The target was a protein from Alphaproteobacteria annotated as containing a bacteriophage Mu Gp45 N-terminal domain, and the sequence used may represent only one domain of it.

Target sequence: MGFDANLTRMQLDGTVKHVGGQQFLAGKGLAGETFPRVHRVEPHGFTSHPVSGGIATVMQSRSSRDSVYAMGGANPDLVPQLALGGSAIYDHLGNVVSVVENKVRIVAAESIELVSPLIVLDGLVKLGGPGADRPASARGTVDTAGAQDVDNLATRVLVI

The starting design was a 64-residue minibinder: GMSLPLMIETFQQIADLMEKDDGITPEERQQAKQLMAQEMRDEMRAQGAFDENTEKQIQEFLNS

Modelled complex:
Amino acid sequence: MGFDANLTRMQLDGTVKHVGGQQFLAGKGLAGETFPRVHRVEPHGFTSHPVSGGIATVMQSRSSRDSVYAMGGANPDLVPQLALGGSAIYDHLGNVVSVVENKVRIVAAESIELVSPLIVLDGLVKLGGPGADRPASARGTVDTAGAQDVDNLATRVLVI
Amino acid sequence: GMSLPLMIETFQQIADLMEKDDGITPEERQQAKQLMAQEMRDEMRAQGAFDENTEKQIQEFLNS
Repeated sequence: MGFDANLTRMQLDGTVKHVGGQQFLAGKGLAGETFPRVHRVEPHGFTSHPVSGGIATVMQSRSSRDSVYAMGGANPDLVPQLALGGSAIYDHLGNVVSVVENKVRIVAAESIELVSPLIVLDGLVKLGGPGADRPASARGTVDTAGAQDVDNLATRVLVI
Repeated sequence: GMSLPLMIETFQQIADLMEKDDGITPEERQQAKQLMAQEMRDEMRAQGAFDENTEKQIQEFLNS
């Protein structure tokens, strides 16, 4: 009795409870089995709030029904298709951070916020769109006609 | 992409929780780790990424 363990899977029903910094899931397994409260374990540095229809791997003791643990929970209908070797962090609303082929992409439905005492962008930076090719002006910059550039302000960049 | 290291880290955390669980014997914990190892082998095979280094990392997990 106490020496058996089972590895199975469940489909999430959308129930997610957060208790004491831990996450508990519910769902249905194979052959009519139900899992009303499964401790979801995530690696350090990552957490997610899974949605209904996700698939989790479940480890359970047959001798102790309270000893049930889950990994995974990705929804097959929502997983981004990625080229070979690609990786992504994503949600169900179209926000994605991805590393695919030769690009790192950040796509957000509303906004991207970068908050730090210092942000360093080392390379050619295009602001306002992929076609941006005009140099940024600084106050006091003199063009080839000797005029200072006090009117060349980007409409898509707000500064303090 | 890095699904094997992620699986190992997550399964290691589960195994650590099992070690602290009064309802789970050391034999049950080791049996669970064998099932976890088989799940990782099956997943890496499904990805076409199973090789000797995969098995080496899984053996390190089993012996931890």

The site on the target combined strands and loops. The strands supplied A5, N6, L7, R9, T57, M59, S61, S67, Y69, A70 and M71, while the loops supplied F3, H39, V41, E42, P43, H44, F46, R65 and G72.

Every structure and outcome described here reflects a computed picture of the interface, and none was measured in a laboratory. Each mutant was built from the best design so far, called the parent, and ranked against it.

## Mutant 1: I24L

The replacement I24L, in a binder loop, ranked far higher than the starting design. The starting design could not be placed on the target with confidence, whereas the mutant took up a defined position, with L24 resting against the target's F3.

Leucine and isoleucine are equally large and differ in where they branch. Either is a reasonable partner for an aromatic ring, so this contact hardly explained so large a change. The mutant became the parent.

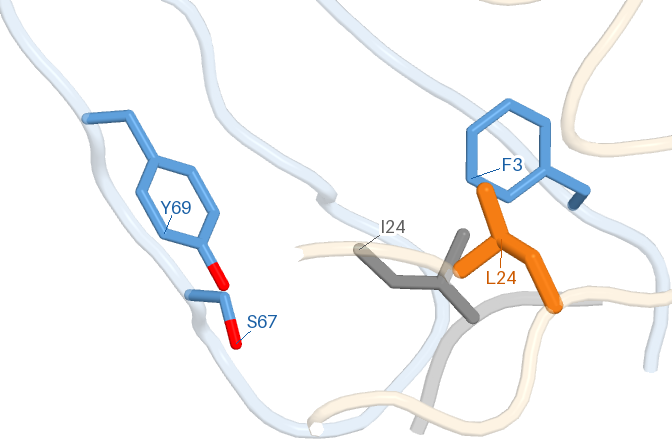
I24L near the target's F3, S67 and Y69, with the old side chain in gray, the new one in orange and target residues in blue. Throughout, dashed lines are the polar contacts of just the one model drawn; only those that persist from model to model count as bonds in the text.

## Mutant 2: Q13K

Q13K, in the binder's first helix, left the ranking about level. Q13 had lain against the target's V41 and made a hydrogen bond to the backbone of E42. Lysine kept the V41 contact but dropped the bond. Elsewhere, binder M7 lost touch with target M71, and binder D22 lost its backbone hydrogen bond to target R65.

These losses had little apparent cost, which suggested that the glutamine's bond was dispensable as long as a long side chain still covered V41. The parent kept Q13.

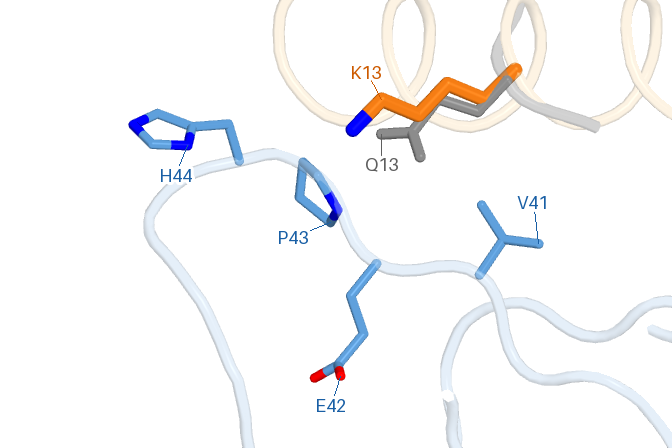
Q13K beside the target's V41, E42, P43 and H44.

## Mutant 3: T10L and E28S

Together, T10L and E28S ranked far lower than the parent. T10, in the first helix, had sat against the target's V41 and M71, and E28, in the second, against F3. With both replaced, the binder had no reliable placement.

Leucine added bulk at one contact, while serine removed most of the side chain at the other. Either could have disturbed the fit, and this mutant alone could not distinguish them. Neither was kept.

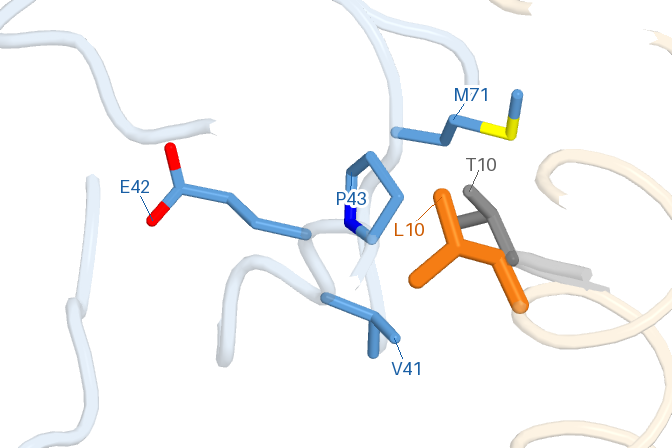
T10L with the target's V41, E42, P43 and M71.

## Mutant 4: D21K and A32V

The mutant carrying D21K and A32V ranked higher. In the first helix, D21 had only grazed the target's R65 and Y69, whereas K21 lay against D66. In the second, A32 had touched F3, and the larger V32 reached both F3 and M59.

Valine plausibly filled more of the space between two hydrophobic target residues. Lysine put a positive charge near an acidic one, although no salt bridge was seen. Since the replacements arrived together, neither could be given the credit. Both passed into the new parent.

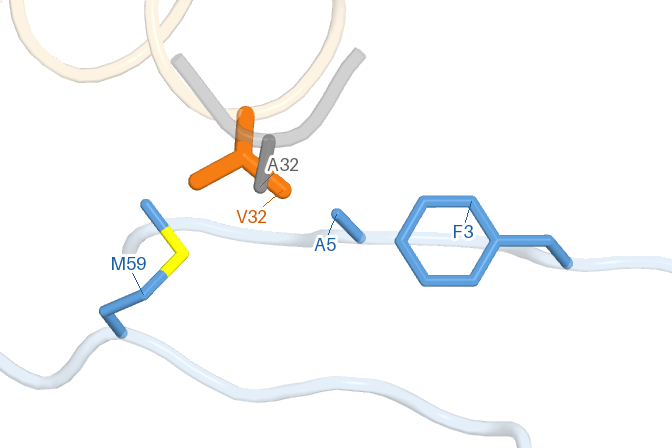
A32V among the target's F3, A5 and M59.

## Mutant 5: L6D and G48V

Combining L6D with G48V sent the design far down the ranking. Binder L6, in the first helix, had covered the target's P43 and F46, while G48, in a loop, had no consistent contact with the target. The mutant could not be docked with confidence.

Aspartate is short and charged, a poor match for proline and phenylalanine rings. Yet glycine permits backbone angles that valine resists, so G48V might have strained the binder itself. The cause remained open, and the parent was retained.

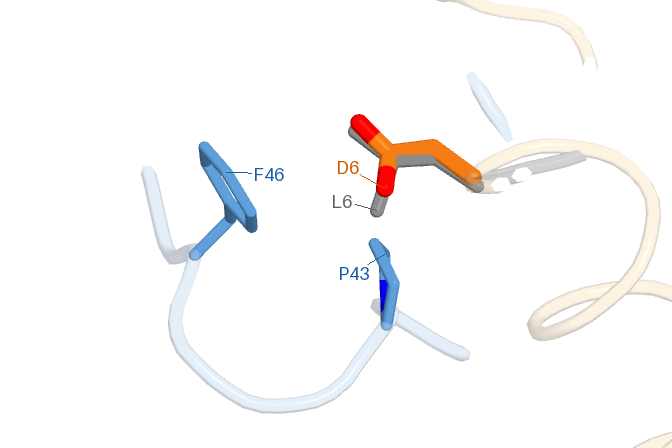
L6D laid onto the parent's pose, next to the target's P43 and F46.

## Mutant 6: M36R

M36R, in the second helix, ranked far lower on its own. Binder M36 had nestled against target M59, and with arginine there the predicted complex lost its definition.

Both side chains are long and flexible, but arginine ends in a charged group that needs water or hydrogen-bonding partners. The hydrophobic surface around M59 probably offered neither. Methionine stayed.

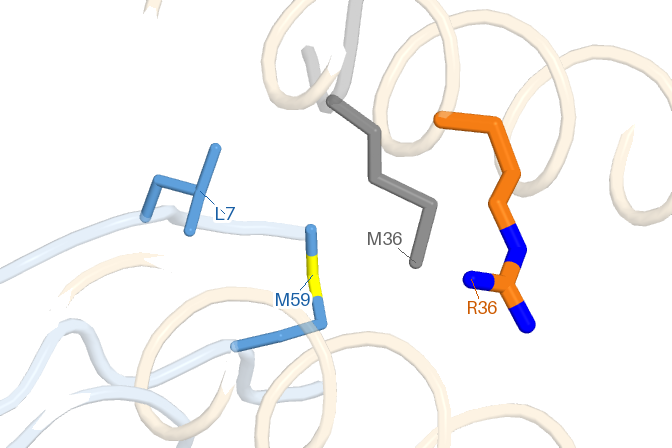
M36R laid onto the parent's pose, with the target's L7 and M59.

## Mutant 7: L6M

With L6M, the design ranked about the same as the parent. Methionine lay against the target's P43 and F46, just as leucine had.

This patch appeared to accept either a branched or an unbranched hydrophobic side chain of roughly this size. With nothing gained, L6 was kept.

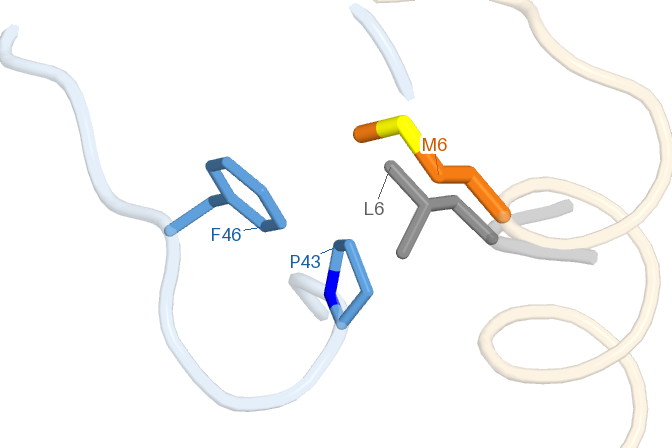
L6M against the target's P43 and F46.

## Mutant 8: K21N

K21N made no real difference to the ranking. Binder K21 had rested on the target's D66, and the shorter asparagine instead formed a hydrogen bond to Y69.

One polar residue could evidently stand in for another here, so a positive charge did not seem necessary. This did not settle the source of mutant 4's gain, because removing aspartate might itself have mattered. The parent kept K21.

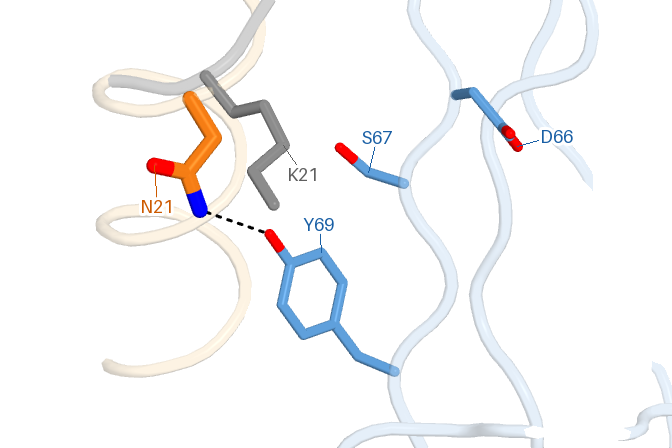
K21N near the target's D66, S67 and Y69.

## Mutant 9: E28L

The single replacement E28L ranked far lower. Binder E28 had packed against the target's F3, and the leucine version had no dependable position on the target.

Leucine might have seemed a natural partner for phenylalanine, and the contacts did not explain the drop. Glutamate may have offered its nonpolar stem to F3 while its charged tip faced water or steadied the start of the second helix. Neither serine nor leucine could do both, which would also fit mutant 3. E28 remained.

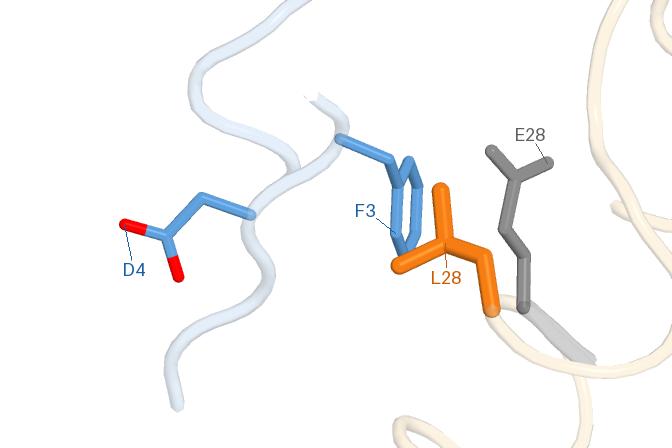
E28L laid onto the parent's pose, beside the target's F3 and D4.

## Mutant 10: L6N and E39S

The pair L6N and E39S ranked lower than the parent. Binder L6 had covered the target's P43 and F46, but asparagine touched only P43. In the second helix, E39 had lain against target L7 and T57 and formed a salt bridge with R9, whereas serine merely brushed L7.

Thus one replacement uncovered an aromatic ring and the other removed a charge pair. Both were plausible costs, though their shares could not be separated. Both were discarded.

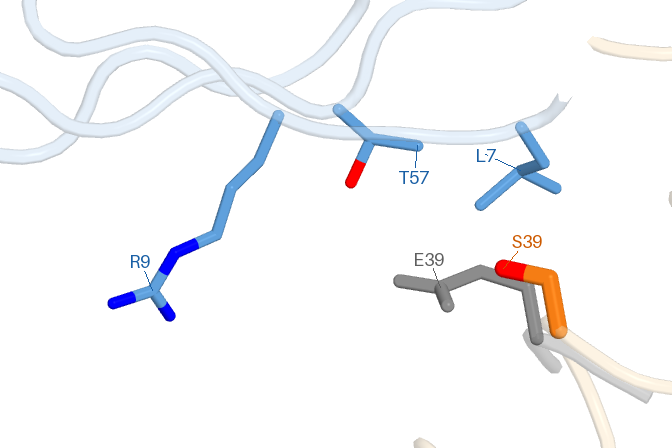
E39S with the target's L7, R9 and T57.

## Mutant 11: E9L

E9L, in the first helix, also ranked lower. Binder E9 had pressed against the target's P43 and made a hydrogen bond to the backbone of H44. Leucine hardly reached P43 and could not make that bond, and binder Q13 lost its own bond to the backbone of target E42.

Glutamate seemed to suit this loop by combining reach with a polar tip. Since losing the Q13 bond had been tolerated in mutant 2, the loss of E9's own contacts was the likelier cause. The parent was unchanged.

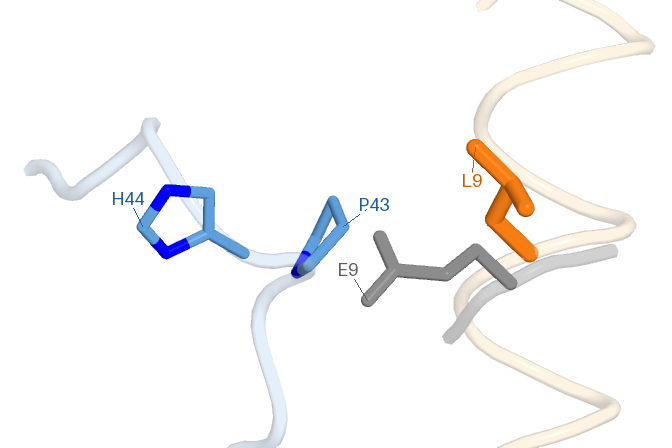
E9L beside the target's P43 and H44.

## Mutant 12: L17M and K21P

A far lower rank followed when L17M and K21P were made together in the first helix. Binder L17 had leaned on the target's Y69, and K21 on D66. The mutant's placement was too uncertain to assign contacts.

Proline lacks the backbone NH used in helical hydrogen bonds and may have distorted the end of the helix. That made it the stronger suspect, but the milder L17M was never tested alone. Neither was carried forward.

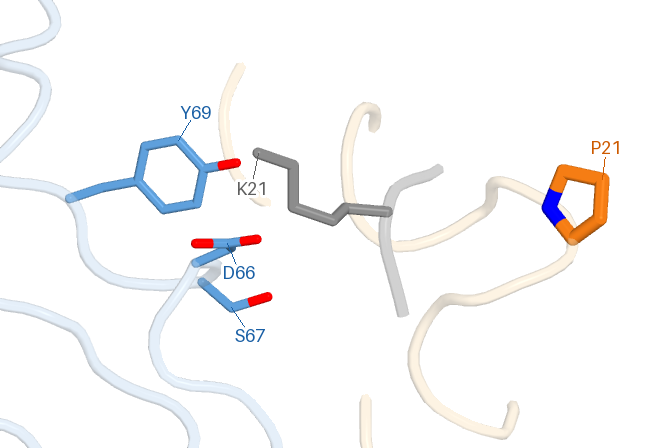
K21P laid onto the parent's pose, near the target's D66, S67 and Y69.

## Mutant 13: L24I

L24I, which restored the original loop residue, ranked higher than the parent. Isoleucine touched the target's F3 as leucine had, and the differences lay elsewhere. Binder M18 and D22 gained contact with target S67, and D22 formed a hydrogen bond to Y69, while binder E39 lost contact with target T57.

Isoleucine may have shifted the loop so that the end of the first helix sat more snugly. Leucine had been strongly favored in mutant 1, but K21 and V32 were now present, so the preference apparently depended on the surrounding sequence. This mutant became the parent.

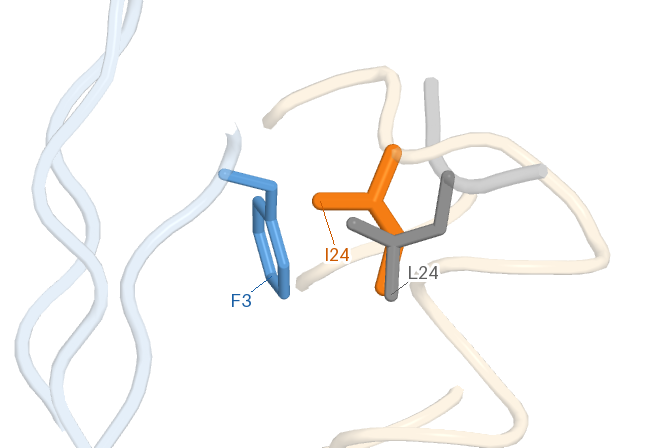
L24I against the target's F3.

## Mutant 14: T10V and L35D

T10V with L35D ranked far below the new parent. Binder T10 had contacted the target's V41 and M71, and L35, in the second helix, had lain across A5 and N6. No trustworthy arrangement of the complex remained.

Valine closely resembles threonine in shape, whereas aspartate put a charge where a hydrophobic side chain had covered a target strand. L35D was therefore the more probable cause, although it was not isolated. Both replacements were dropped.

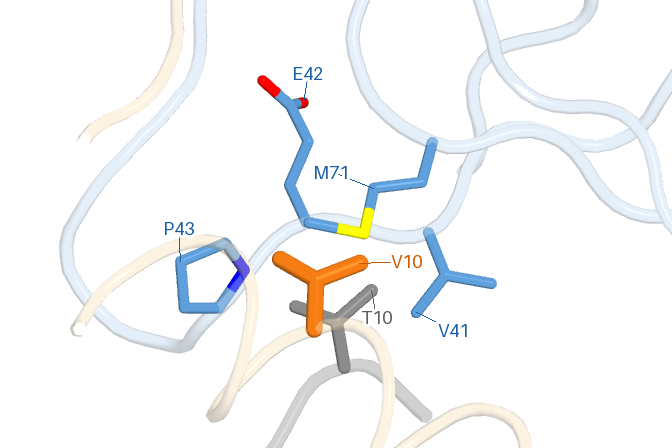
T10V with the target's V41, E42, P43 and M71.

## Mutant 15: T10L

Made alone, T10L ranked roughly even with the parent. Leucine kept threonine's contacts with the target's V41 and M71 and extended to E42 and P43, while binder F11 gained contact with target L7. However, binder M2 and M7 lost touch with target M71, and binder L6 with target F46.

The extra bulk seemed to redistribute the packing without improving it. This tolerance pointed toward E28S as the trouble in mutant 3, though the parent had changed since then. T10 was retained.

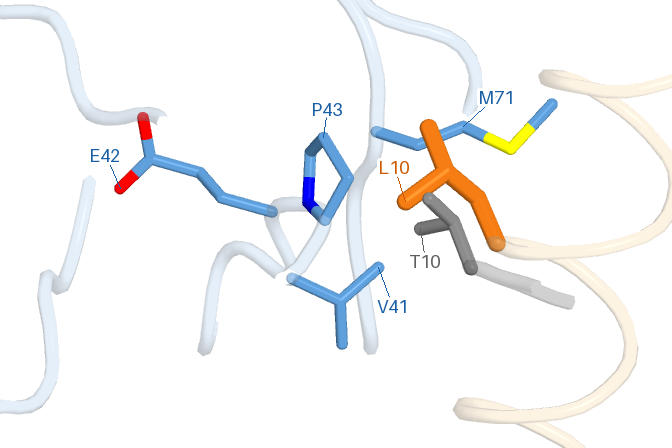
T10L among the target's V41, E42, P43 and M71.

## Mutant 16: I14F and Q31I

The replacements I14F and Q31I ranked far lower as a pair. In the first helix, I14 had fitted among the target's V41, M59 and Y69, and in the second, Q31 had flanked F3. The mutant did not settle convincingly on the target.

A rigid phenyl ring may have been too large for the space isoleucine occupied, and Q31I traded a flexible polar residue for a branched hydrophobic one. Either could have contributed, and the parent stood.

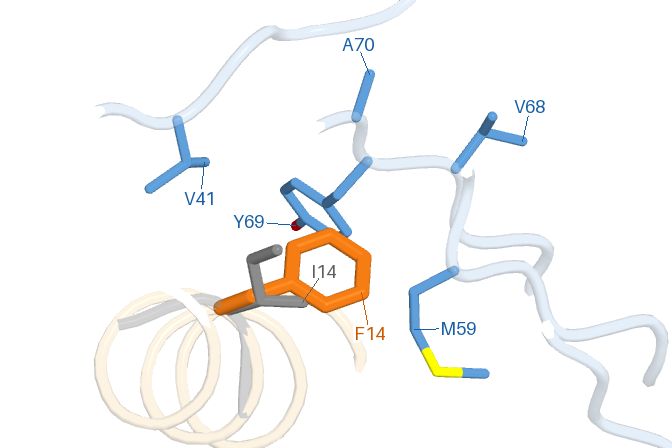
I14F laid onto the parent's pose, with the target's V41, M59, V68, Y69 and A70.

## The final design and the target's preferences

The best design was mutant 13: GMSLPLMIETFQQIADLMEKKDGITPEERQQVKQLMAQEMRDEMRAQGAFDENTEKQIQEFLNS

It differed from the start only by D21K and A32V, yet ranked far higher and had a confidently predicted interface. Whether it really binds remained unknown.

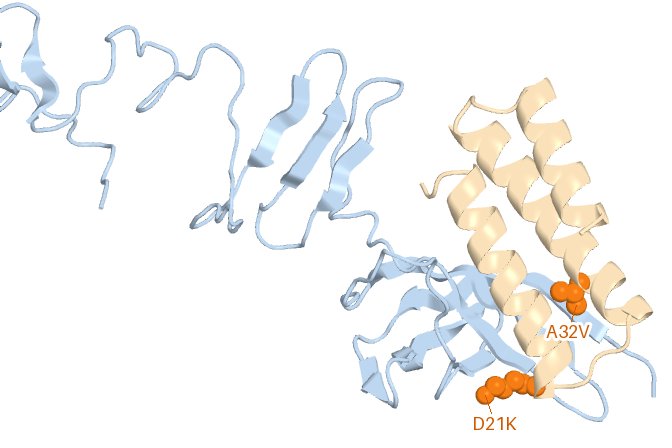
The whole final complex, with the target in pale blue, the binder in pale orange and the side chains that differ from the start as orange spheres.

The predictions favored a hydrophobic center supplied by both helices. Binder I14, L17, M18, V32 and M36 covered the target's V41, M59 and Y69, while M2, M7, T10 and F11 gathered around target M71. Binder I24, E28, Q31 and V32 surrounded target F3, and L35 covered A5 and N6. Against target P43 and F46, position 6 did equally well with leucine or methionine.

Around that center, the predictions favored polar residues with enough reach: binder E9 for the backbone of target H44, E39 for target R9, and D22 for target R65, S67 and Y69. Position 13 accepted glutamine or lysine, position 21 lysine or asparagine, and position 10 threonine or leucine. The choice between isoleucine and leucine at 24 depended on the rest of the binder.

The clearest things to avoid were arginine at 36 and leucine in place of glutamate at 9 or 28. Paired replacements argued more tentatively against short polar or acidic residues at 6 and 35, serine at 28 or 39, proline at 21 and an aromatic ring at 14. Overall, the predictions favored close-fitting, uncharged side chains on the hydrophobic patches, with the flanking glutamates left in place.